# Antibody loops against a phage head-tail adapter protein

The target is a phage head-tail adapter protein, or possibly one domain of it: MRFEDRVDLIVQKVAKYNPVTEKKESVEKILPNIPCNSSALSRERVLAEFGEAYKDITVVRFNHELDIIPTHAILRGLRYRVADVRVYRHKTSIYLHEELLSGN

The starting design is an antibody Fv: VH: EVQLVESGGGLVKPGGSLKLSCAASGFTFSDYWMSWVRQSPEKRLEWVATISPDGDRKYYPDSVKGRFTISRDNAKNTLYLQMSSLRSDDTAIYYCTRAKQLSRALDYWGQGTILTVSS VL: DIVVTQSPKFMSTSAGDRVSITCKARQDDEMTINWYQQKPGQSPKLLIYRDDDRYTGVPDRFTGSGSGTDFTLTISSVQSEDVADYFCQQEYGYILTFGAGTKLELK

Here is the predicted structure of the unmutated complex.
């Protein structure tokens, strides 16, 4: 397994309600340019593990344990939501689906 | 202090139904994967259900799939297990459990509630 | 079916002894082994996760090890408070599978 890809990991926290804007405002912490292996999850596993609402899941793999729980990631210039984080034998896999743009 | 308190166990005839509850406190309930694990009279542990933090994804072994439904109410910090079509081999202590962050290891277990299925 | 085989089923030992409990599991890149202790009259408690990481507050005498299909919980110097049932548990994807357990007793 080769770790030739680079990913930015994002921890987006739900921020305090801002009474001035009348909105919840979020704060992001970015851990940039982390070496990883990435691939598409097979269609069979996408259906079994995430269901029919998900077309594609990208798996991003690390050869170490992450100390943080990422909420989003940037891979090859695209922003993703983290659907799941799994840690195996001193390895981490994160499962990404593409973030949909909000019209609201 | 993390606490998980199960309730709703009892004696049920085969084919019956029962709903278990688990009250959670001492942690941000909506951030955690939660599971139900049962322990038979022979002391064997068996996983029976897991639910994602937002409640959207649910997983079951074949032994209970189609008969058990896990659910959660994050506003009330409560986990549920709806059981139907109960069989004698469902007799067990049912534990509410919390998964550790970044793992599916179960780092907190309630005291359990007893389900007995007997004709 | 995923099968996790734990041995021995029973172990009788003396205080201060080194003991080992084994867990044979499916070989896969997407699996880990966790270990639990259940003292008499209590709920299970997490000891070891991710094959070899000690959970908070677990004494150093408890060590997880292993690779491939064979995993081991070692107690380097058994104490009287270690009398309990011990369970290994495989995580594979979203599936959790427990071993049958090992009862540890002192002579």
């Amino acid at each position: 397994m080769r770790f030739e890809d680079r990913v930015d990991l994002i921890v987006q926290k739900v921020a305090k309600y801002n009474p001035v804007t009348e909105k919840k405002e979020s704060v992001e912490k970015i851990l940039p340019n982390i070496p990883c292996n990435s691939s598409a999850l097979s269609r069979e596993r996408v259906l079994a593990e995430f269901g029919e609402a998900y077309k594609d899941i990208t798996v991003v793999r690390f050869n170490h344990e992450l100390d943080i729980i990422p909420t989003h990631a940037i891979l090859r210039g695209l922003r993703y939501r983290v659907a799941d984080v799994r840690v195996y034998r001193h390895k981490t896999s994160i499962y990404l689906h593409e973030e949909l743009l909000s019209g609201n | 202090e993390v606490q998980l308190v199960e309730s709703g166990g009892g004696l049920v005839k085969p084919g019956g139904s029962l709903k278990l509850s688990c009250a959670a406190s001492g942690f941000t309930f909506s951030d955690y994967w939660m599971s139900w694990v049962r322990q038979s009279p022979e002391k064997r542990l068996e996983w029976v259900a897991t639910i994602s933090p937002d409640g959207d994804r649910k997983y079951y072994p074949d032994s209970v799939k189609g008969r058990f439904t896990i659910s959660r109410d994050n506003a009330k910090n409560t986990l549920y297990l709806q059981m139907s079509s109960l069989r004698s081999d469902d007799t067990a202590i049912y534990y509410c459990t919390r998964a550790k962050q970044l793992s599916r290891a179960l780092d907190y277990w309630g005291q359990g509630t007893i389900l007995t299925v007997s004709s | 079916d995923i099968v996790v085989t734990q041995s021995p089923k029973f172990m009788s030992t003396s205080a201060g002894d080194r003991v080992s409990i084994t867990c044979k599991a499916r070989q896969d890149d997407e699996m880990t082994i966790n270990w639990y202790q259940q003292k008499p009259g209590q709920s299970p408690k997490l000891l070891i996760y991710r094959d070899d990481d000690r959970y908070t507050g677990v004494p150093d005498r408890f060590t997880g090890s292993g690779s491939g299909t064979d995993f081991t919980l070692t107690i380097s110097s058994v104490q009287s408070e270690d009398v309990a049932d011990y369970f290994c548990q495989q995580e594979y994807g979203y599936i959790l599978t427990f071993g049958a357990g090992t009862k540890l007793e002192l002579k």

Binder residues carry H: or L: for the heavy or light chain, target residues have no prefix, and numbering is sequential along each chain. Every structure and binding outcome here comes from computation, with nothing measured.

In the starting model, H:L102 rests on a largely hydrophobic patch of D67, I68, I69, V85 and V87. H:R104 forms a salt bridge with D84, L:E30 with R45, and L:R50 with E65. H:R57 and H:Y59 meet the helical residues F50 and E49, while L:Y94 lies against E49, D84 and R86. Each mutant is compared with the parent sequence, the best design up to that point.

## Light-chain contacts at Y88 and R86

L:T32E, in CDR-L1, is predicted to be harmless but brings no gain, so it is not kept. Threonine packs against Y88, whereas glutamate only grazes it, and H:L102 loses touch with D67 and I68.

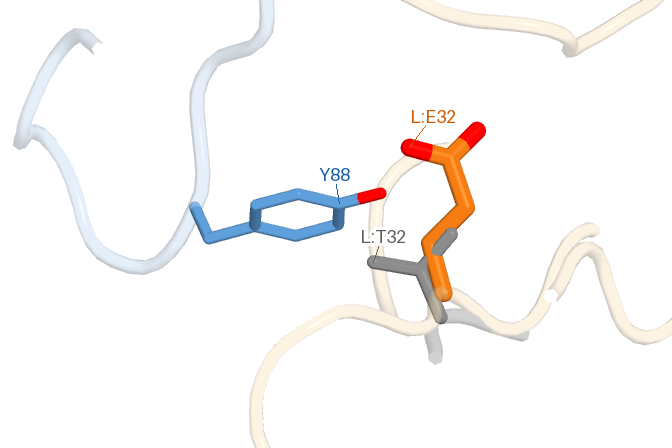
L:T32E beside Y88, with the old binder laid onto the new pose, the old side chain gray, the new one orange and the target blue. Here and below, any dashes link polar atoms that lie close in one sampled model; the text goes by what most predictions agree on, which may be fewer bonds.

L:Y94N, in CDR-L3, is about level by the score, and the parent sequence stays. Asparagine retains the hydrogen bond to R86 but gives up the one to D84 and the ring's packing. New contacts elsewhere, including a salt bridge from L:E91 to R86, may compensate.

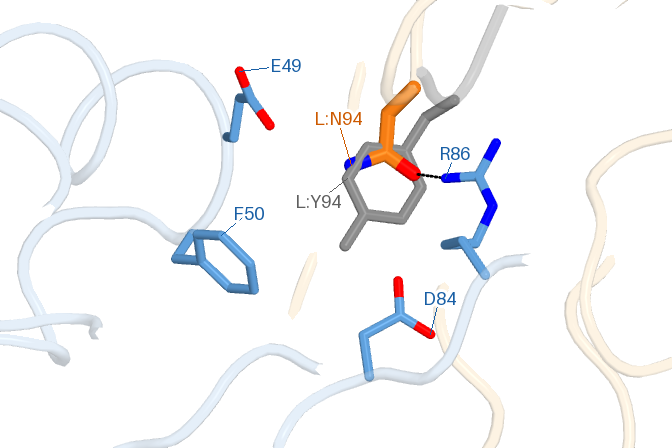
L:Y94N among E49, F50, D84 and R86.

## The hydrophobic patch and its charged surroundings

H:R57F with H:L102W is predicted to diminish binding sharply and is dropped. No reliable pose emerges, so explanations rest on the old contacts. Phenylalanine cannot supply the CDR-H2 arginine's hydrogen bond to the A83 backbone, and tryptophan may be too bulky for the patch under CDR-H3.

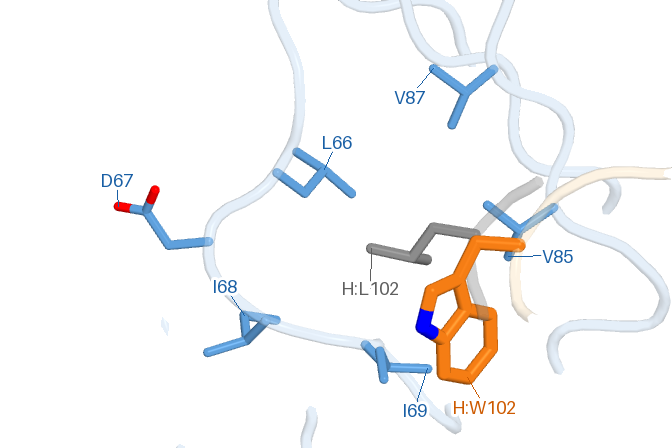
H:L102W with I68, I69, V85 and V87.

L:R50P with L:Y94F is far inferior by the score and is also discarded. The binder's placement becomes uncertain. Proline removes the CDR-L2 charge that pairs with E65, and phenylalanine lacks the hydroxyl that probably bonds to D84 and R86.

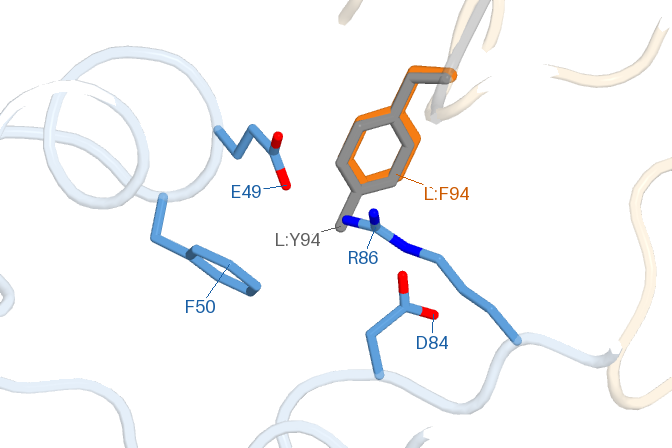
L:Y94F laid onto the earlier pose, near E49, D84 and R86.

The mutant combining H:L102Q, H:R104Y, L:E30G and L:Y94F is predicted to be very harmful, leaving the parent sequence in place. It yields no dependable complex. The partners of D84 and R45 are removed just as a polar amide replaces leucine at the hydrophobic patch, so no single change can be blamed.

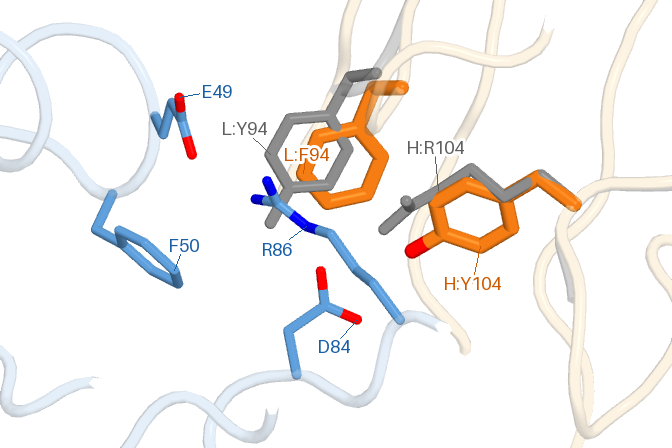
L:Y94F and H:R104Y laid onto the earlier pose, with E49, D84 and R86.

## Along the strand from D84 to Y88

H:W33Y with L:T32E is predicted to boost binding, and this mutant becomes the parent sequence. In CDR-H1, tryptophan hardly reaches D84, while tyrosine hydrogen-bonds to it, a natural pairing of hydroxyl and carboxylate. L:E32 keeps the packing on Y88, and L:E91 gains a hydrogen bond to that residue. Since L:T32E alone is neutral, the tyrosine probably drives the gain, although the two may cooperate.

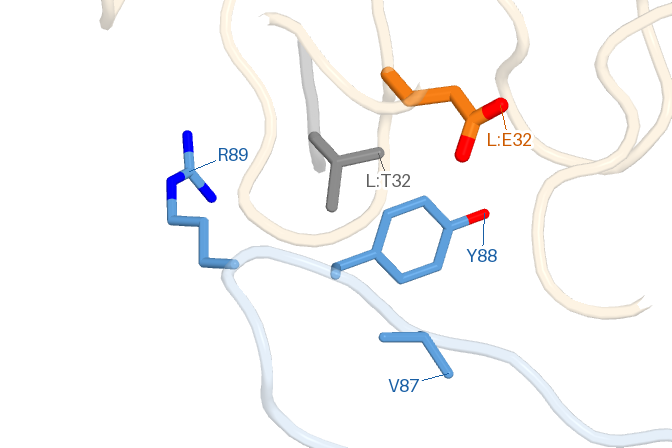
L:T32E with V87, Y88 and R89.

L:M31Y, in CDR-L1, is inferior by the score and is not adopted. Neither side chain does more than brush Y88, but L:E30 and L:E91 lose their contacts with it, and L:Y94 loses its hydrogen bond to R86. The ring may disturb its neighbors more than a new L:E91 salt bridge to R86 can repay.

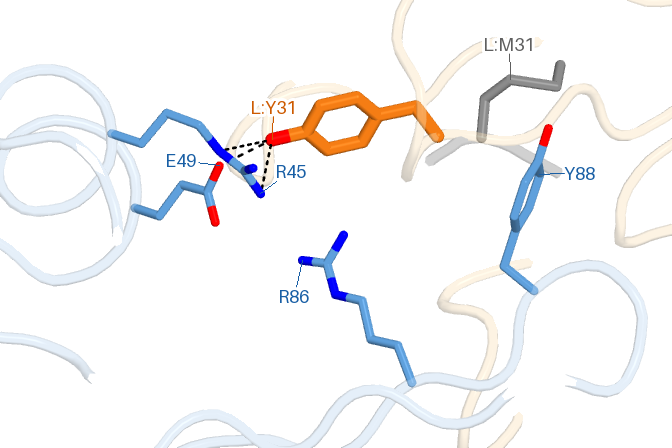
L:M31Y with R45, E49, R86 and Y88.

L:E91D with L:Y94P is predicted to diminish binding greatly and is set aside. The model cannot place this mutant with confidence. Aspartate may be too short to reach Y88, while proline cannot reproduce the tyrosine's hydrogen bonds and may distort CDR-L3.

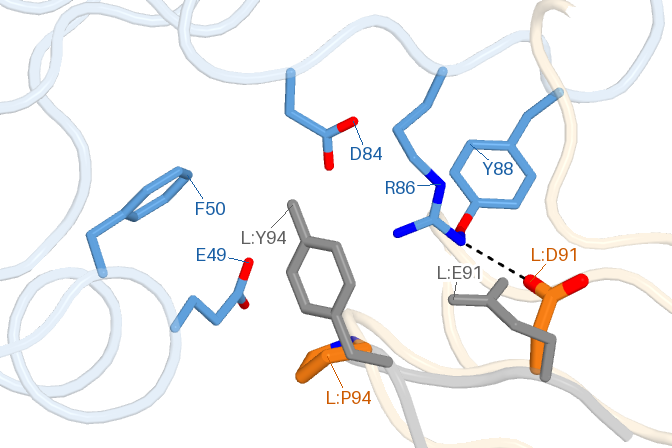
L:Y94P and L:E91D with E49, D84, R86 and Y88.

L:D29I is far inferior by the score, so aspartate stays. The original residue only skims Y88 and R89, and the mutant has no trustworthy pose. The contacts do not explain so large a loss, though a role in shaping CDR-L1 is possible.

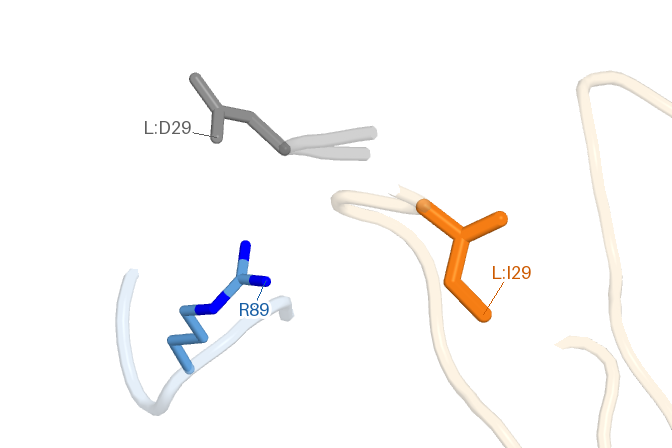
L:D29I laid onto the earlier pose, near R89.

L:R50I with L:Y94R is predicted to be strongly harmful and is rejected. No clear binding mode remains. Isoleucine cannot pair with E65, and arginine at L:94 would put positive charge next to R86, where tyrosine makes a hydrogen bond.

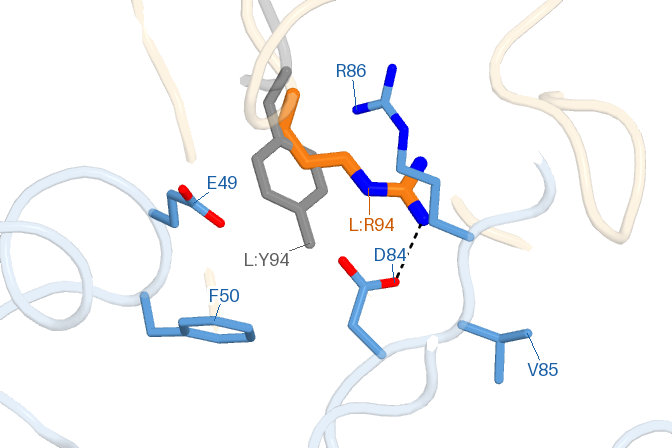
L:Y94R among E49, F50, D84, V85 and R86.

## The heavy-chain loops and the acidic stretch of CDR-L1

H:L102I with L:D29N is predicted to diminish binding severely and is not retained. Both changes look conservative, yet the pose is unresolved. Isoleucine branches nearer the backbone and may fit I69, V85 and V87 poorly, but the loss of L:D29, costly once already, could suffice.

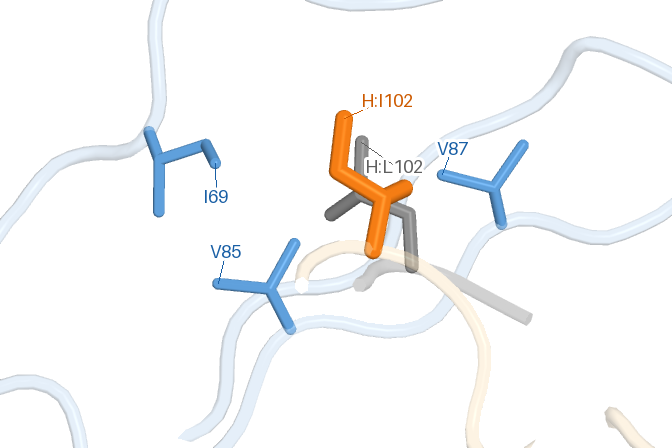
H:L102I with I69, V85 and V87.

Together, H:Y33V, H:R57E, L:E30D and L:E91D are much inferior by the score, and none is kept. No credible pose is found. Valine cannot hydrogen-bond to D84, and glutamate reverses the charge of the arginine that contacts F50, Y54 and A83. The shorter acids may fall short of R45 and R86 at L:30, and of Y88 at L:91.

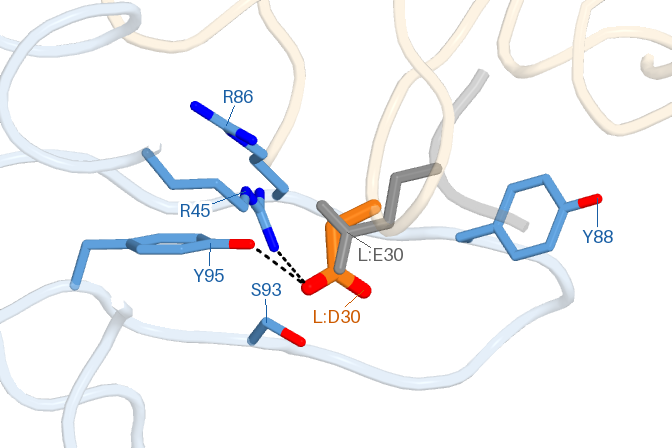
L:E30D with R45, R86, Y88 and Y95.

H:L102M with L:E30W is predicted to be highly harmful, and the parent sequence stands. The docking is again uncertain. Methionine preserves hydrophobic character, whereas tryptophan cannot form the salt bridges to R45 and R86, making it the likelier cause, though neither change is tested alone.

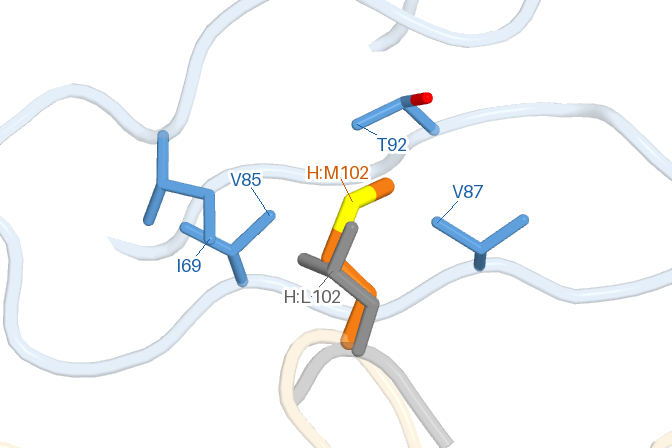
H:L102M laid onto the earlier pose, with I69, V85, V87 and T92.

## The loop at R89 and H90

L:D51Y, in CDR-L2, is predicted to be helpful and enters the parent sequence. Aspartate has no stable target contact, while tyrosine lies against R89, whose long, flat-tipped side chain suits an aromatic ring. Elsewhere, H:Y33 adds packing on D84 and L:E32 trades Y88 for a salt bridge to R86, although the hydrogen bonds from L:E91 to Y88 and L:Y94 to R86 disappear.

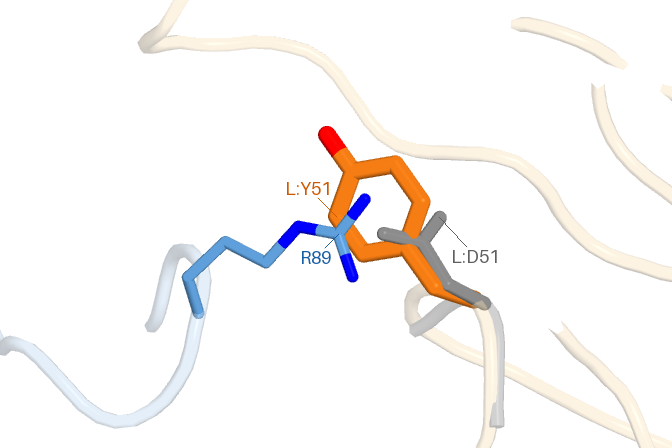
L:D51Y beside R89.

L:M31S with L:D52E is predicted to leave binding about unchanged and is not carried forward. Both old residues make only marginal contact. Serine now hydrogen-bonds to R89 through backbone and side chain, and glutamate reaches H90. The benefit may be offset as L:D53 approaches the similarly charged E65 and L:Y94 loses packing on D84.

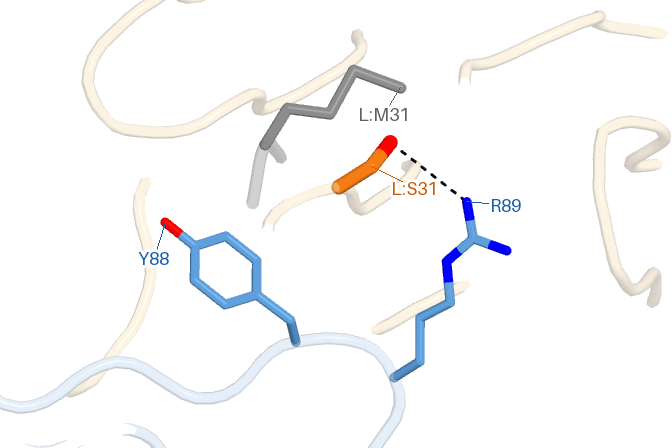
L:M31S with Y88 and R89.

The mutant carrying H:L102M, L:M31S, L:R50N and L:G93L is superior by the score and becomes the parent sequence. Methionine keeps the packing on I69 and V85 and the backbone hydrogen bond to V87, though it no longer packs against that valine. L:S31 again bonds to R89, and L:N50 exchanges the arginine's V87 contact for a backbone hydrogen bond to H90. L:L93 packs against E49, which glycine scarcely meets, and its backbone bonds to Y88. With L:E32 also engaging R89 and L:Y51 reaching H90, a closer fit around this loop plausibly explains the joint gain.

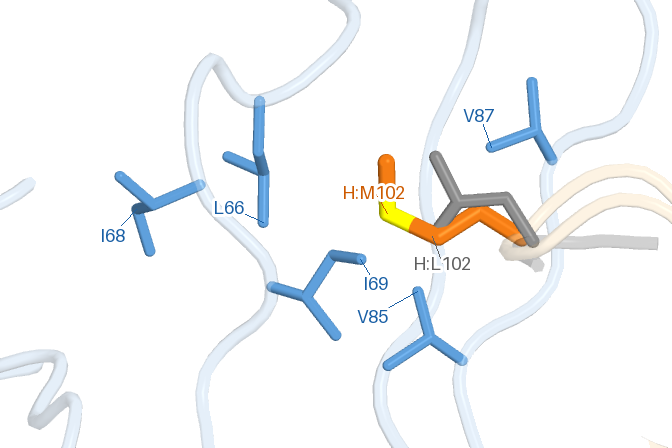
H:L102M with L66, I68, I69, V85 and V87.

L:D28E with L:N50R is predicted to diminish binding steeply and is discarded. Glutamate loses the aspartate's faint contact with R89. Arginine regains E65 and V87, but the bond from L:50 to H90 goes, as do the hydrogen bonds from L:S31 and L:E32 to R89. The restored salt bridge apparently cannot make up for the looser hold on the loop, which either change could cause.

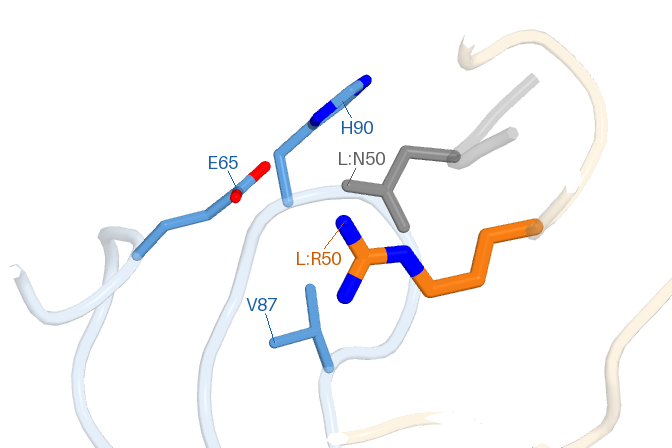
L:N50R with E65, V87 and H90.

## The interface as a whole

The best design, far superior to the start by the score and modelled with a confident interface, carries H:W33Y, H:L102M, L:M31S, L:T32E, L:R50N, L:D51Y and L:G93L: VH: EVQLVESGGGLVKPGGSLKLSCAASGFTFSDYYMSWVRQSPEKRLEWVATISPDGDRKYYPDSVKGRFTISRDNAKNTLYLQMSSLRSDDTAIYYCTRAKQMSRALDYWGQGTILTVSS VL: DIVVTQSPKFMSTSAGDRVSITCKARQDDESEINWYQQKPGQSPKLLIYNYDDRYTGVPDRFTGSGSGTDFTLTISSVQSEDVADYFCQQEYLYILTFGAGTKLELK

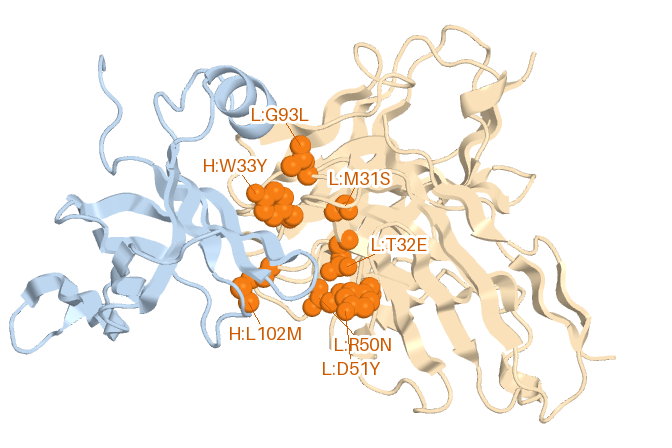
The whole final complex, with the target pale blue, the binder pale orange and side chains that differ from the start as orange spheres.

The predictions favor a binder that follows the strand from A83 to Y88 and wraps the loop beyond it. On the heavy chain, they favor tyrosine at H:33 and arginine at H:104 for D84, arginine at H:57 for F50 and A83, and leucine or methionine at H:102 for the hydrophobic patch. On the light chain, they favor glutamate at L:30 for R45, with leucine at L:93 and tyrosine at L:94 against E49. Around R89 and H90, the preferred set is an aromatic ring at L:51, glutamate at L:32 and small polar residues at L:31 and L:50. Of these, only L:D51Y shows a gain on its own.

The predictions argue against tyrosine at L:31 and against replacing L:D29, despite its sparse contacts. Every mutant that replaces H:R57 or L:E30, or shortens L:E91, also fares badly, though always alongside other changes. The same caution applies to phenylalanine, proline and arginine at L:94, where asparagine is tolerated. An added hydrogen bond or salt bridge does not by itself ensure better predicted binding, so each must be weighed against the contacts lost around it.